# Editing a nanobody against a NinX family phage protein

The target was a NinX family phage protein from Morganellaceae, possibly a single domain of it: MNKYRDKSDYEINKLIARLNDGIHIDDEITDIDCYIQSQSSPSSVLSCNGHISYLIYDFCNNPSDAMPIVIENGISLIFDTGCKAWVAGIAYWVDGCEWQISYEVERMNQYRAAMELFLMMKDAENEK

The starting binder was a 119-residue nanobody: QVQLVESGGGLVQAGGTLKLSCAASGSTDDIVSEAWYRQAPGKQRELVASILRNGRTYYADSVKGRFTISKDNAENTLYLRMNSLKPEDTAVYYCKAKRLRRLRLEEYWGQGTQVTVSS

This is the structural model for those sequences.
């Protein structure tokens, strides 16, 4: 069972950001332009760096945030025309037959699906 | 974590029949596919037949119509029934299982069983 399924995109993005040593989550936003941005993109995680600028992360909705994680972790994304949804999973070859993908996460948003699978993969590493 | 043990090999006359077995033990619930391979002396190991968990099968052209792969899920045993055997079927036969557990893909091999077909 996927414990991430009912979490908001913000909660997912925050969990991912916490796994990255270079991302500092800003608990208080004092810059008016960054505050306006946070209200227009409520799923985004803001990272403060010296109060000069903020880095904005939205792994669930921004391909440039998501795709490095997808690539680094070998996550496969397939649109299943039968289910009319995106599947994030682990691809494998069935000898002499065909490629298959495990249907780990199925969602309309491919980046959200991939980020859920990434968190599940990190949980599996910790359960060793 | 998964152990595969082949049996049923031996010496048989051309035209004969053999049934190979591969008993799987350990953590077998997550096996997603299984296969038989063979390797004749001086040749590369080649795929003979494979079976997916949903029952779909594949056969090498050289064995189609003569060999049948099957699985007994209750006994966790993979079979290869070989009919109309030819001297060219002489080889060590290996079973292989692919397992997807905790989002990791693993392969397991048996030790092999010798099949010798005399003319």
């Amino acid at each position: 069972m996927n414990k991430y399924r009912d979490k908001s995109d913000y909660e997912i993005n925050k969990l991912i950001a916490r796994l990255n040593d270079g991302i500092h989550i800003d608990d208080e936003i004092t810059d008016i332009d960054c505050y306006i941005q946070s209200q227009s993109s409520p799923s985004s995680v803001l990272s403060c760096n010296g109060h000069i600028s903020y880095l904005i992360y939205d792994f669930c909705n921004n391909p440039s945030d998501a795709m490095p994680i997808v690539i680094e972790n070998g996550i496969s994304l397939i649109f299943d025309t039968g289910c009319k949804a995106w599947v994030a999973g682990i691809a494998y070859w069935v000898d002499g037959c065909e490629w298959q993908i495990s249907y780990e996460v199925e969602r309309m948003n491919q980046y959200r699906a991939a980020m859920e699978l990434f968190l599940m993969m990190k949980d599996a590493e910790n359960e060793k | 974590q998964v152990q595969l043990v082949e049996s049923g090999g031996g010496l048989v006359q051309a035209g004969g029949t053999l049934k190979l077995s591969c008993a799987a033990s350990g953590s077998t619930d997550d096996i997603v596919s299984e296969a038989w391979y063979r390797q004749a002396p001086g040749k590369q190991r080649e795929l003979v037949a494979s079976i997916l968990r949903n029952g779909r099968t594949y056969y090498a052209d050289s064995v189609k119509g003569r060999f049948t792969i099957s699985k007994d899920n209750a006994e966790n045993t993979l079979y290869l029934r070989m009919n109309s055997l030819k001297p060219e079927d002489t080889a060590v036969y290996y079973c292989k299982a692919k397992r997807l557990r905790r989002l990791r893909l693993e392969e397991y091999w048996g030790q092999g069983t010798q099949v010798t077909v005399s003319s």

The site had two parts. The binder's CDR1, CDR2, framework and the base of CDR3 met target strands and loops from Tyr92 to Gln100, including the acidic Asp95 and Glu98. The middle of CDR3 reached target Ile90, Glu104 and a helix carrying Leu117, Met120 and Met121. Residues are numbered sequentially along each chain, not by an antibody scheme.

All structures and effects on binding were computed, not measured. Each design was made by editing the best binder so far, called the working design, and was compared with it.

## Design 1: Leu103Ile

Binder Leu103, in CDR3, lay against target Glu104, Leu117, Met120 and Met121. Introduced into the binder, Leu103Ile lowered the predicted affinity and was dropped. The variant could not be placed reliably on the target. Isoleucine is as hydrophobic as leucine but branches nearer the backbone, so shape probably mattered.

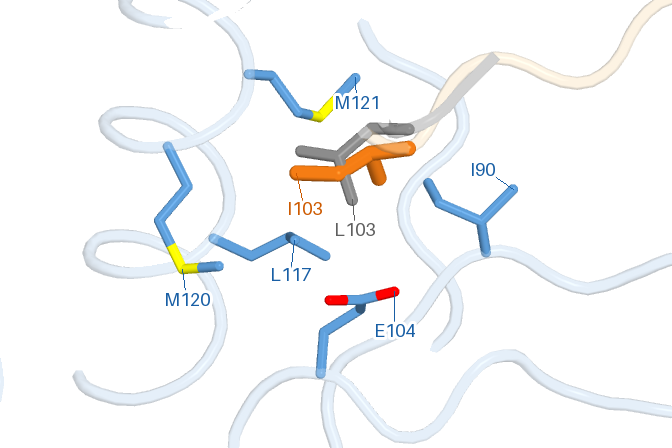
Leu103Ile beside target Ile90, Glu104, Leu117, Met120 and Met121, with the old side chain gray, the new one orange and target residues blue. The close-ups each come from a single predicted structure, whose polar contacts are dashed; the discussion ignores those that don't recur across predictions.

## Design 2: Leu103His

The same leucine was next exchanged for a small, polar ring. The binder bearing Leu103His was predicted to stick less well than the working design, and leucine stayed. Its position on the target was uncertain. The mostly nonpolar patch may have offered histidine too little in return for shedding water.

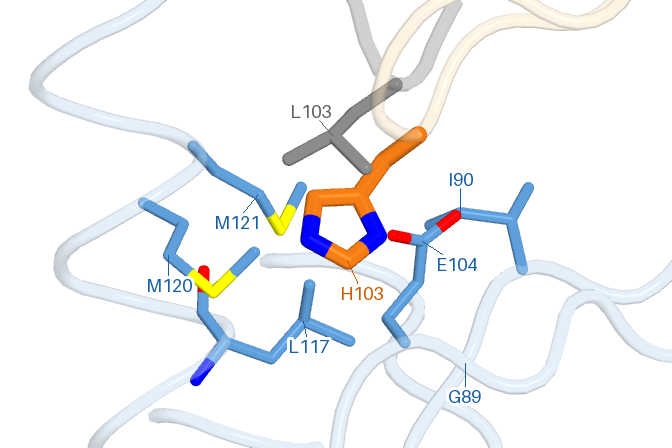
Leu103His, laid onto the earlier pose, near target Ile90, Glu104, Leu117, Met120 and Met121.

## Design 3: Leu100His

Binder Leu100, also in CDR3, touched target Ile90. With Leu100His, the complex was expected to form less readily, so the edit was set aside. No dependable binding geometry emerged. Histidine was presumably a poorer partner for isoleucine's hydrocarbon side chain.

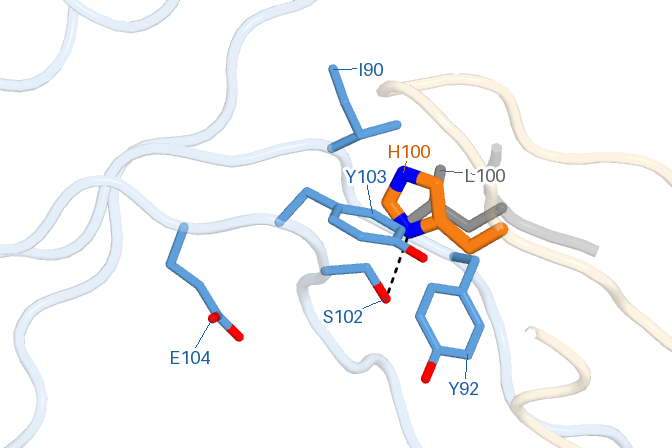
Leu100His near target Ile90, Tyr92 and Glu104.

## Design 4: Val32Tyr + Ser50His

Binder Val32, in CDR1, rested on target Tyr92, while Ser50, in CDR2, hydrogen-bonded to the backbone of target Asp95. The outcome of Val32Tyr + Ser50His was a predicted loss of binding, and neither was kept. The modelled arrangement was unreliable. Both edits added bulk and one removed a hydrogen-bonding hydroxyl, but their effects could not be separated.

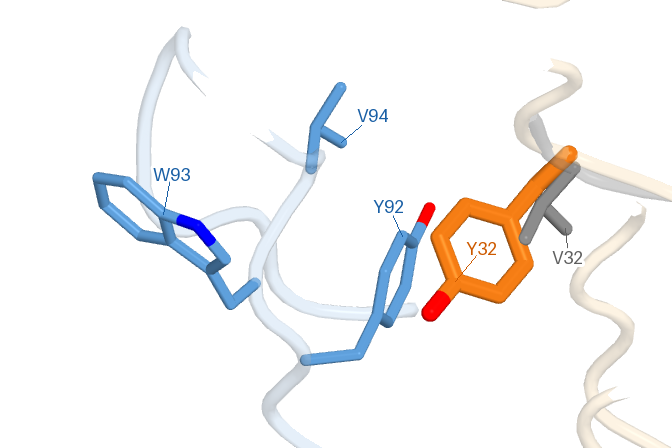
Val32Tyr, laid onto the earlier pose, near target Tyr92, Trp93 and Val94.

## Design 5: Leu103Phe

Here a benzene ring replaced the binder leucine facing target Glu104, Leu117, Met120 and Met121. Placed in the working design, Leu103Phe shifted predicted binding strongly for the better and was carried forward. Phenylalanine kept those neighbors and also reached target Ile90 and Ala124. A broad, nonpolar ring probably filled the space between loop and helix more completely, and flexible methionines fit well around aromatic faces.

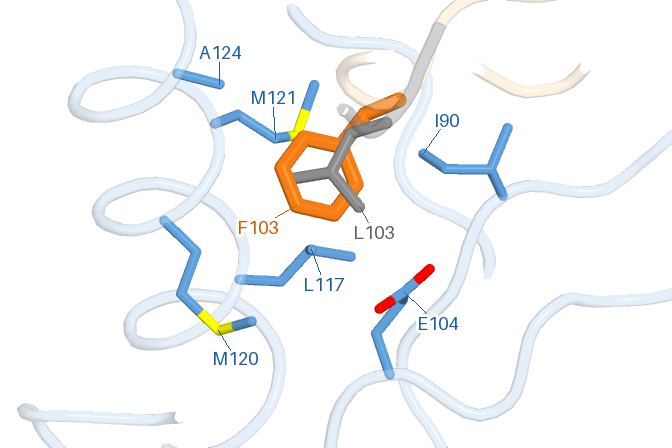
Leu103Phe among target Ile90, Glu104, Leu117, Met120, Met121 and Ala124.

## Design 6: Leu100Trp

Binder Leu100 now touched both Ile90 and Tyr92 of the target. Introducing Leu100Trp severely compromised the predicted affinity, and the edit was discarded. The variant had no well-defined placement. Since histidine had also fared poorly, this position may suit a compact aliphatic side chain better than a rigid ring.

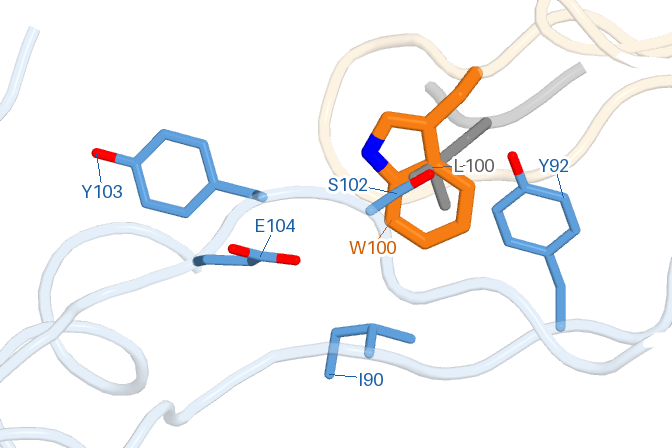
Leu100Trp near target Ile90, Tyr92 and Glu104.

## Design 7: Ala35Thr + Arg102Asp

Binder Ala35, in CDR1, only grazed target Asp95. Arg102, in CDR3, lay against target Ala124 and Lys128 and hydrogen-bonded to the lysine's backbone. The binder bearing Ala35Thr + Arg102Asp was predicted to stick better and became the working design.

Thr35 still only grazed target Asp95, and Asp102 retained just the Ala124 contact. Removing a positive charge near the target's lysine may have helped, but no new contact explained the gain, and neither edit was tested alone.

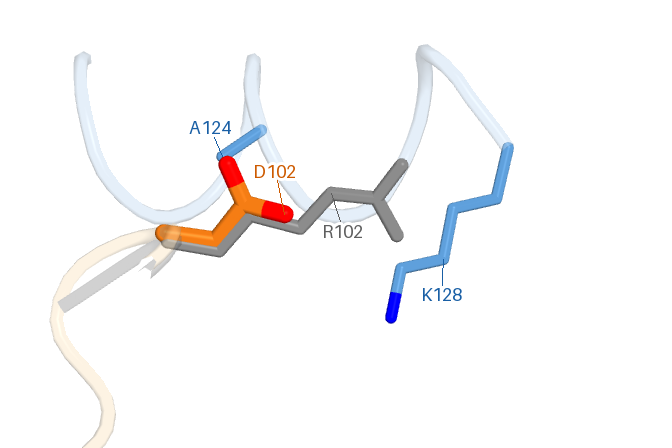
Arg102Asp beside target Ala124 and Lys128.

## Design 8: Phe103Asp + Leu105Phe

Binder Phe103 sat between target Ile90 and the helix, and Leu105, further along CDR3, leaned on target Tyr92. After Phe103Asp + Leu105Phe, the complex was expected to form far less readily, and both were rejected. Its geometry could not be established. A carboxylate among nonpolar residues and beside target Glu104 would probably be costly, although Leu105Phe could also have contributed.

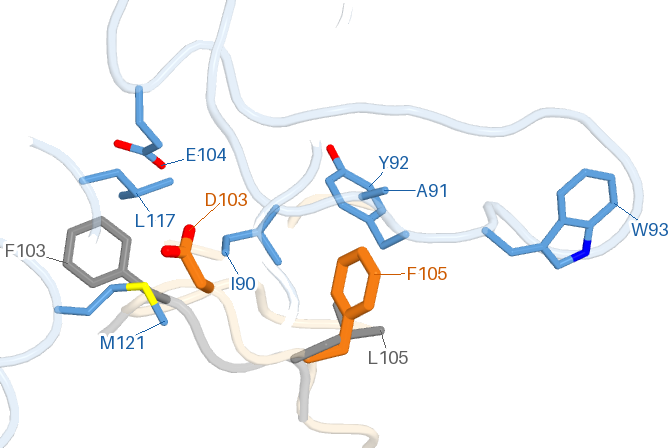
Phe103Asp + Leu105Phe, laid onto the earlier pose, near target Ile90, Tyr92, Glu104, Leu117 and Met121.

## Design 9: Leu52Phe + Arg104Asn

Binder Leu52, in CDR2, touched target Val94, Cys97, Glu98 and Gln100, whereas Arg104, in CDR3, had no steady partner. Leu52Phe + Arg104Asn produced a large predicted loss of binding and went no further. Phe52 kept the leucine's neighbors, and Asn104 merely brushed target Lys128. These contacts did not explain the loss or show which edit caused it.

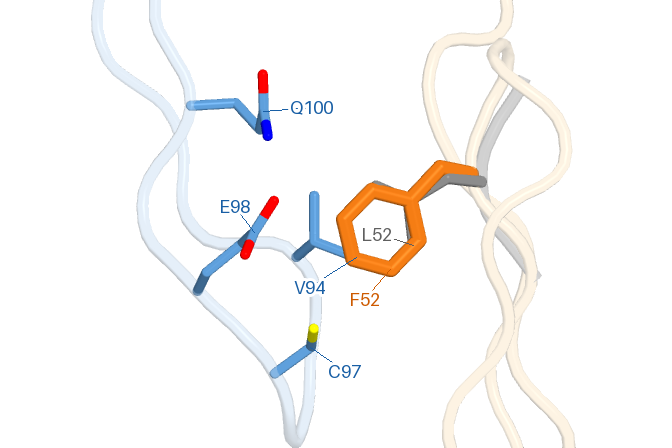
Leu52Phe beside target Val94, Cys97, Glu98 and Gln100.

## Design 10: Leu52Lys + Leu100Ile

These edits changed the binder leucines lying on target Val94, Cys97, Glu98 and Gln100 and on target Ile90 and Tyr92, respectively. Leu52Lys + Leu100Ile shifted predicted binding unfavorably and was not retained.

Lys52 formed a salt bridge with target Glu98, and binder Asp102 gained one with target Lys128. However, both Lys52 and binder Tyr58 lost touch with target Cys97, and Ile100 no longer reached target Ile90. Surface salt bridges compete with water and may not have repaid the lost nonpolar contact.

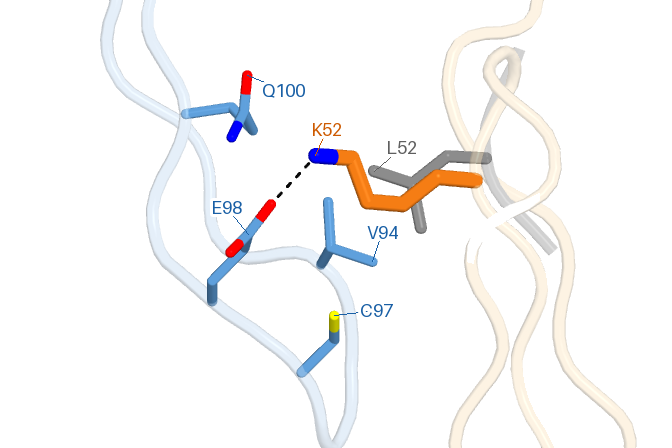
Leu52Lys beside target Val94, Cys97, Glu98 and Gln100.

## Design 11: Phe103His

Binder Phe103 spanned the patch from target Ile90 to Ala124. Introducing Phe103His sharply reduced the predicted affinity, so phenylalanine remained. The variant could not be positioned with confidence. Aromatic character alone seemed insufficient, probably because histidine is smaller and more polar.

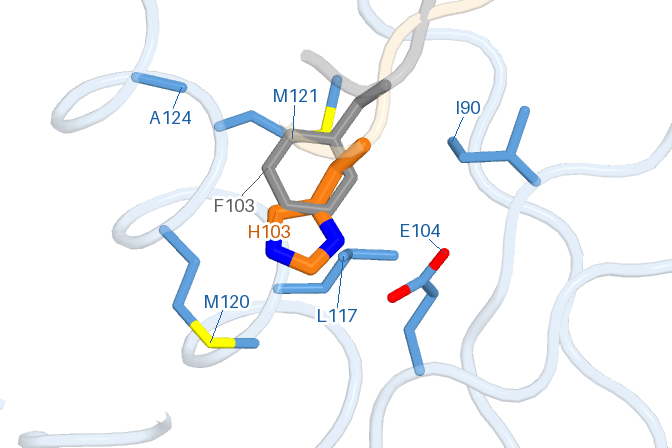
Phe103His among target Ile90, Glu104, Leu117, Met120, Met121 and Ala124.

## Design 12: Tyr58Val

Binder Tyr58, in CDR2, rested against target Cys97. The binder bearing Tyr58Val was predicted to stick better, and it became the working design. Valine preserved the Cys97 contact, while binder Leu52 lost its contact with target Glu98. A small hydrophobic group apparently sufficed here, though the contacts did not reveal why it was preferred.

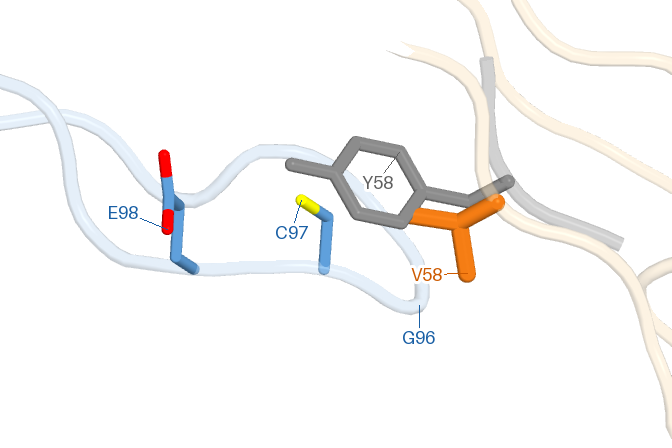
Tyr58Val beside target Gly96, Cys97 and Glu98.

## Design 13: Phe103Ser

Serine replaced the binder ring that met target Ile90, Glu104 and the helix. With Phe103Ser, the complex was expected to form much less readily, and the edit was dropped. No trustworthy placement was found. So short and polar a side chain would probably have left the hydrophobic patch unfilled.

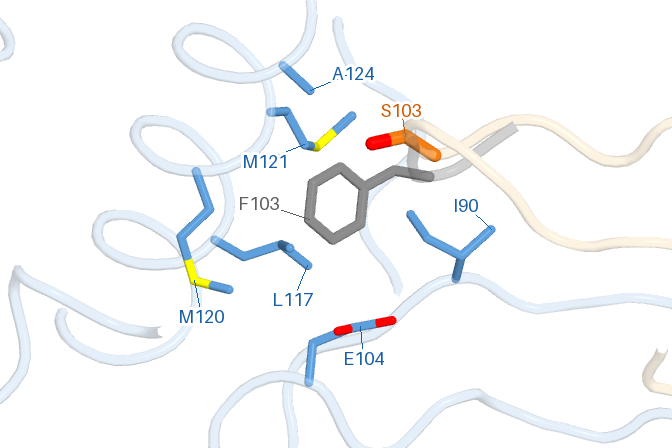
Phe103Ser, laid onto the earlier pose, among target Ile90, Glu104, Leu117, Met120, Met121 and Ala124.

## Design 14: Val58Phe + Phe103Tyr

Binder Val58 touched target Cys97, and Phe103 occupied the patch along the helix. The outcome of Val58Phe + Phe103Tyr was a predicted loss of binding, so the working design stood. Phe58 added a contact with target Gly96, and Tyr103 kept all of phenylalanine's neighbors. Restoring a ring at 58 may have undone valine's benefit, or the hydroxyl at 103 may have suited its nonpolar surroundings poorly.

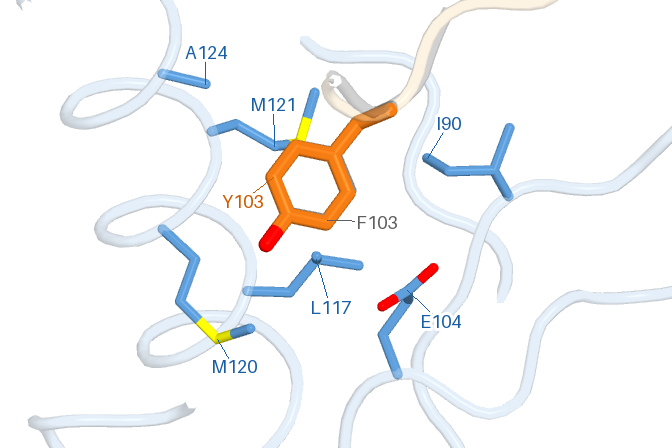
Phe103Tyr among target Ile90, Glu104, Leu117, Met120, Met121 and Ala124.

## Design 15: Val32Phe + Leu105Met

Binder Val32 and Leu105 both leaned on target Tyr92. Val32Phe + Leu105Met left predicted binding about where it was and was not adopted. Phe32 also reached target Val94, but Met105 made only glancing contact with Tyr92. Binder Ser33, Tyr37 and Leu52 lost close packing against target Val94, Asp95 and Gln100, respectively. Gains and losses may have cancelled.

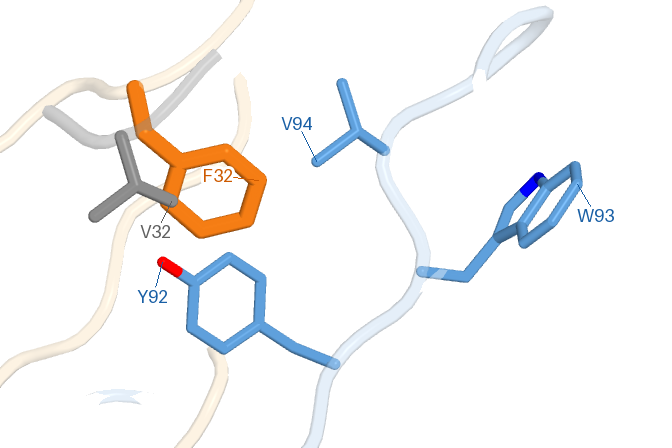
Val32Phe beside target Tyr92, Trp93 and Val94.

## Design 16: Phe103Leu + Leu105Phe

This pair swapped the binder's phenylalanine against the target helix with its leucine against target Tyr92. Phe103Leu + Leu105Phe greatly weakened the predicted affinity and was discarded. The binding geometry was unresolved. Returning to leucine at 103 probably surrendered the earlier gain, and a ring at 105 did not make up for it.

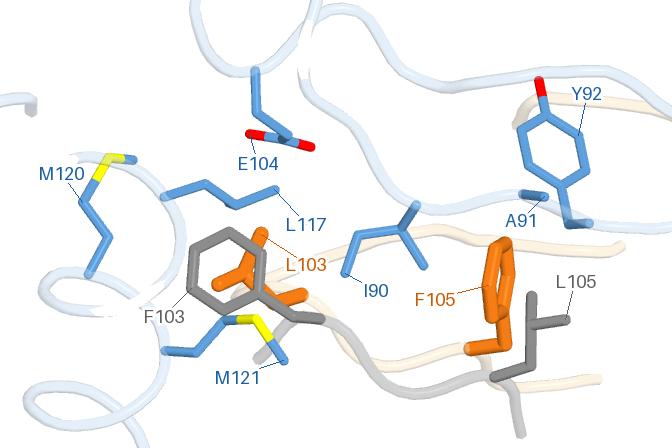
Phe103Leu + Leu105Phe near target Ile90, Tyr92, Glu104, Leu117, Met120 and Met121.

## Design 17: Leu105Phe

The binder's Leu105, on target Tyr92, was now changed alone. The binder bearing Leu105Phe was predicted to stick far less well, and leucine was retained. The ring touched target Ile90, Ala91 and Tyr92, but binder Leu100 lost Ile90 and binder Tyr37 no longer nestled against target Asp95. The added bulk probably displaced useful contacts. This edit may therefore have contributed to the losses in designs 8 and 16.

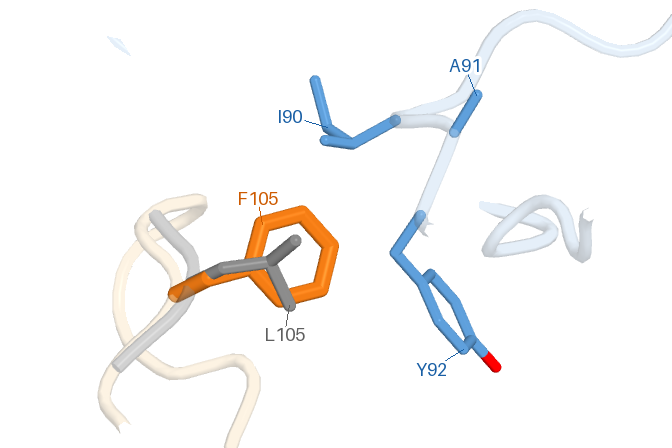
Leu105Phe beside target Ile90, Ala91 and Tyr92.

## Design 18: Val32Ile

Binder Val32, resting on target Tyr92, was lengthened by one carbon. With Val32Ile, the complex was expected to form about as readily, and valine stayed. Isoleucine kept the same partner. Binder Lys96 gained packing against target Asp95, while binder Ser33 and Leu52 lost touch with target Val94 and Gln100, respectively. The extra carbon seemed tolerated but unneeded.

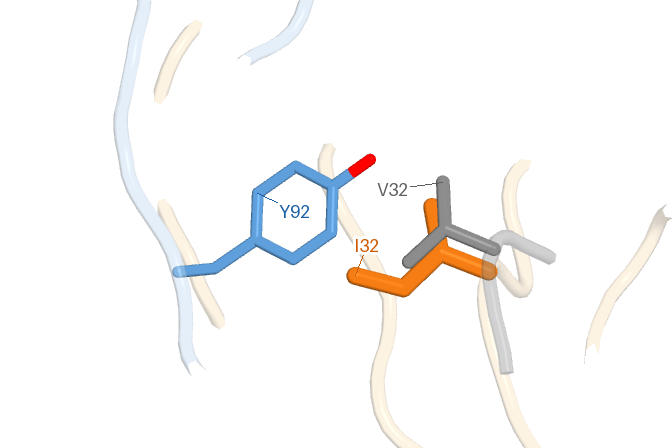
Val32Ile beside target Tyr92.

## The final design

The best binder was design 12, carrying Ala35Thr + Tyr58Val + Arg102Asp + Leu103Phe: QVQLVESGGGLVQAGGTLKLSCAASGSTDDIVSETWYRQAPGKQRELVASILRNGRTVYADSVKGRFTISKDNAENTLYLRMNSLKPEDTAVYYCKAKRLRDFRLEEYWGQGTQVTVSS

It was predicted to bind far better than the starting nanobody, although its modelled interface was only moderately certain.

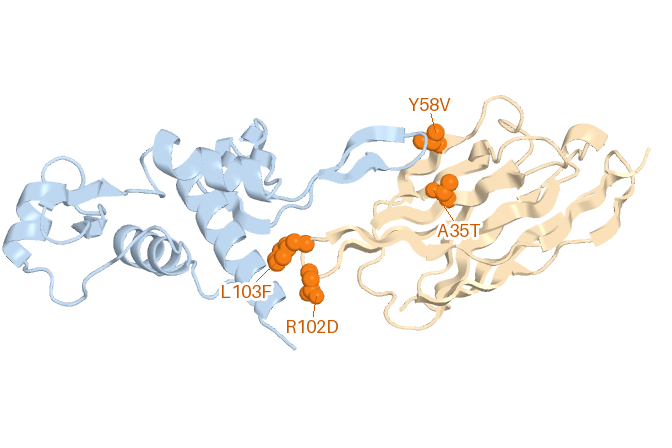
The whole final complex, with the target pale blue, the binder pale orange and side chains that differ from the start as orange spheres.

## What the target wants from a binder

Above all, the predictions favored phenylalanine at binder position 103, against target Ile90, Glu104, Leu117, Met120, Met121 and Ala124. Smaller or more polar replacements fared worse. Around it they favored leucine at 100 and 105, covering target Ile90 and Tyr92, and disfavored histidine or tryptophan at 100 and phenylalanine at 105.

Elsewhere, modest hydrophobic side chains were preferred: valine or isoleucine at 32 on target Tyr92, and valine at 58 on target Cys97. Leucine remained at 52, beside target Val94, although its alternatives were tested only in pairs. Thr35 and Asp102 were likewise supported only together.

The modelled interface also retained a polar network. Target Asp95 formed salt bridges with binder Lys96 and Lys98, and hydrogen bonds with Tyr37 and, through its backbone, Ser50. Binder Lys98 also bonded to the backbone of target Trp93, and binder Arg56 paired with target Glu98. These contacts were largely untested. Overall, the predictions favored keeping this network, filling the helical patch with a nonpolar ring, and avoiding extra bulk on either side of that ring.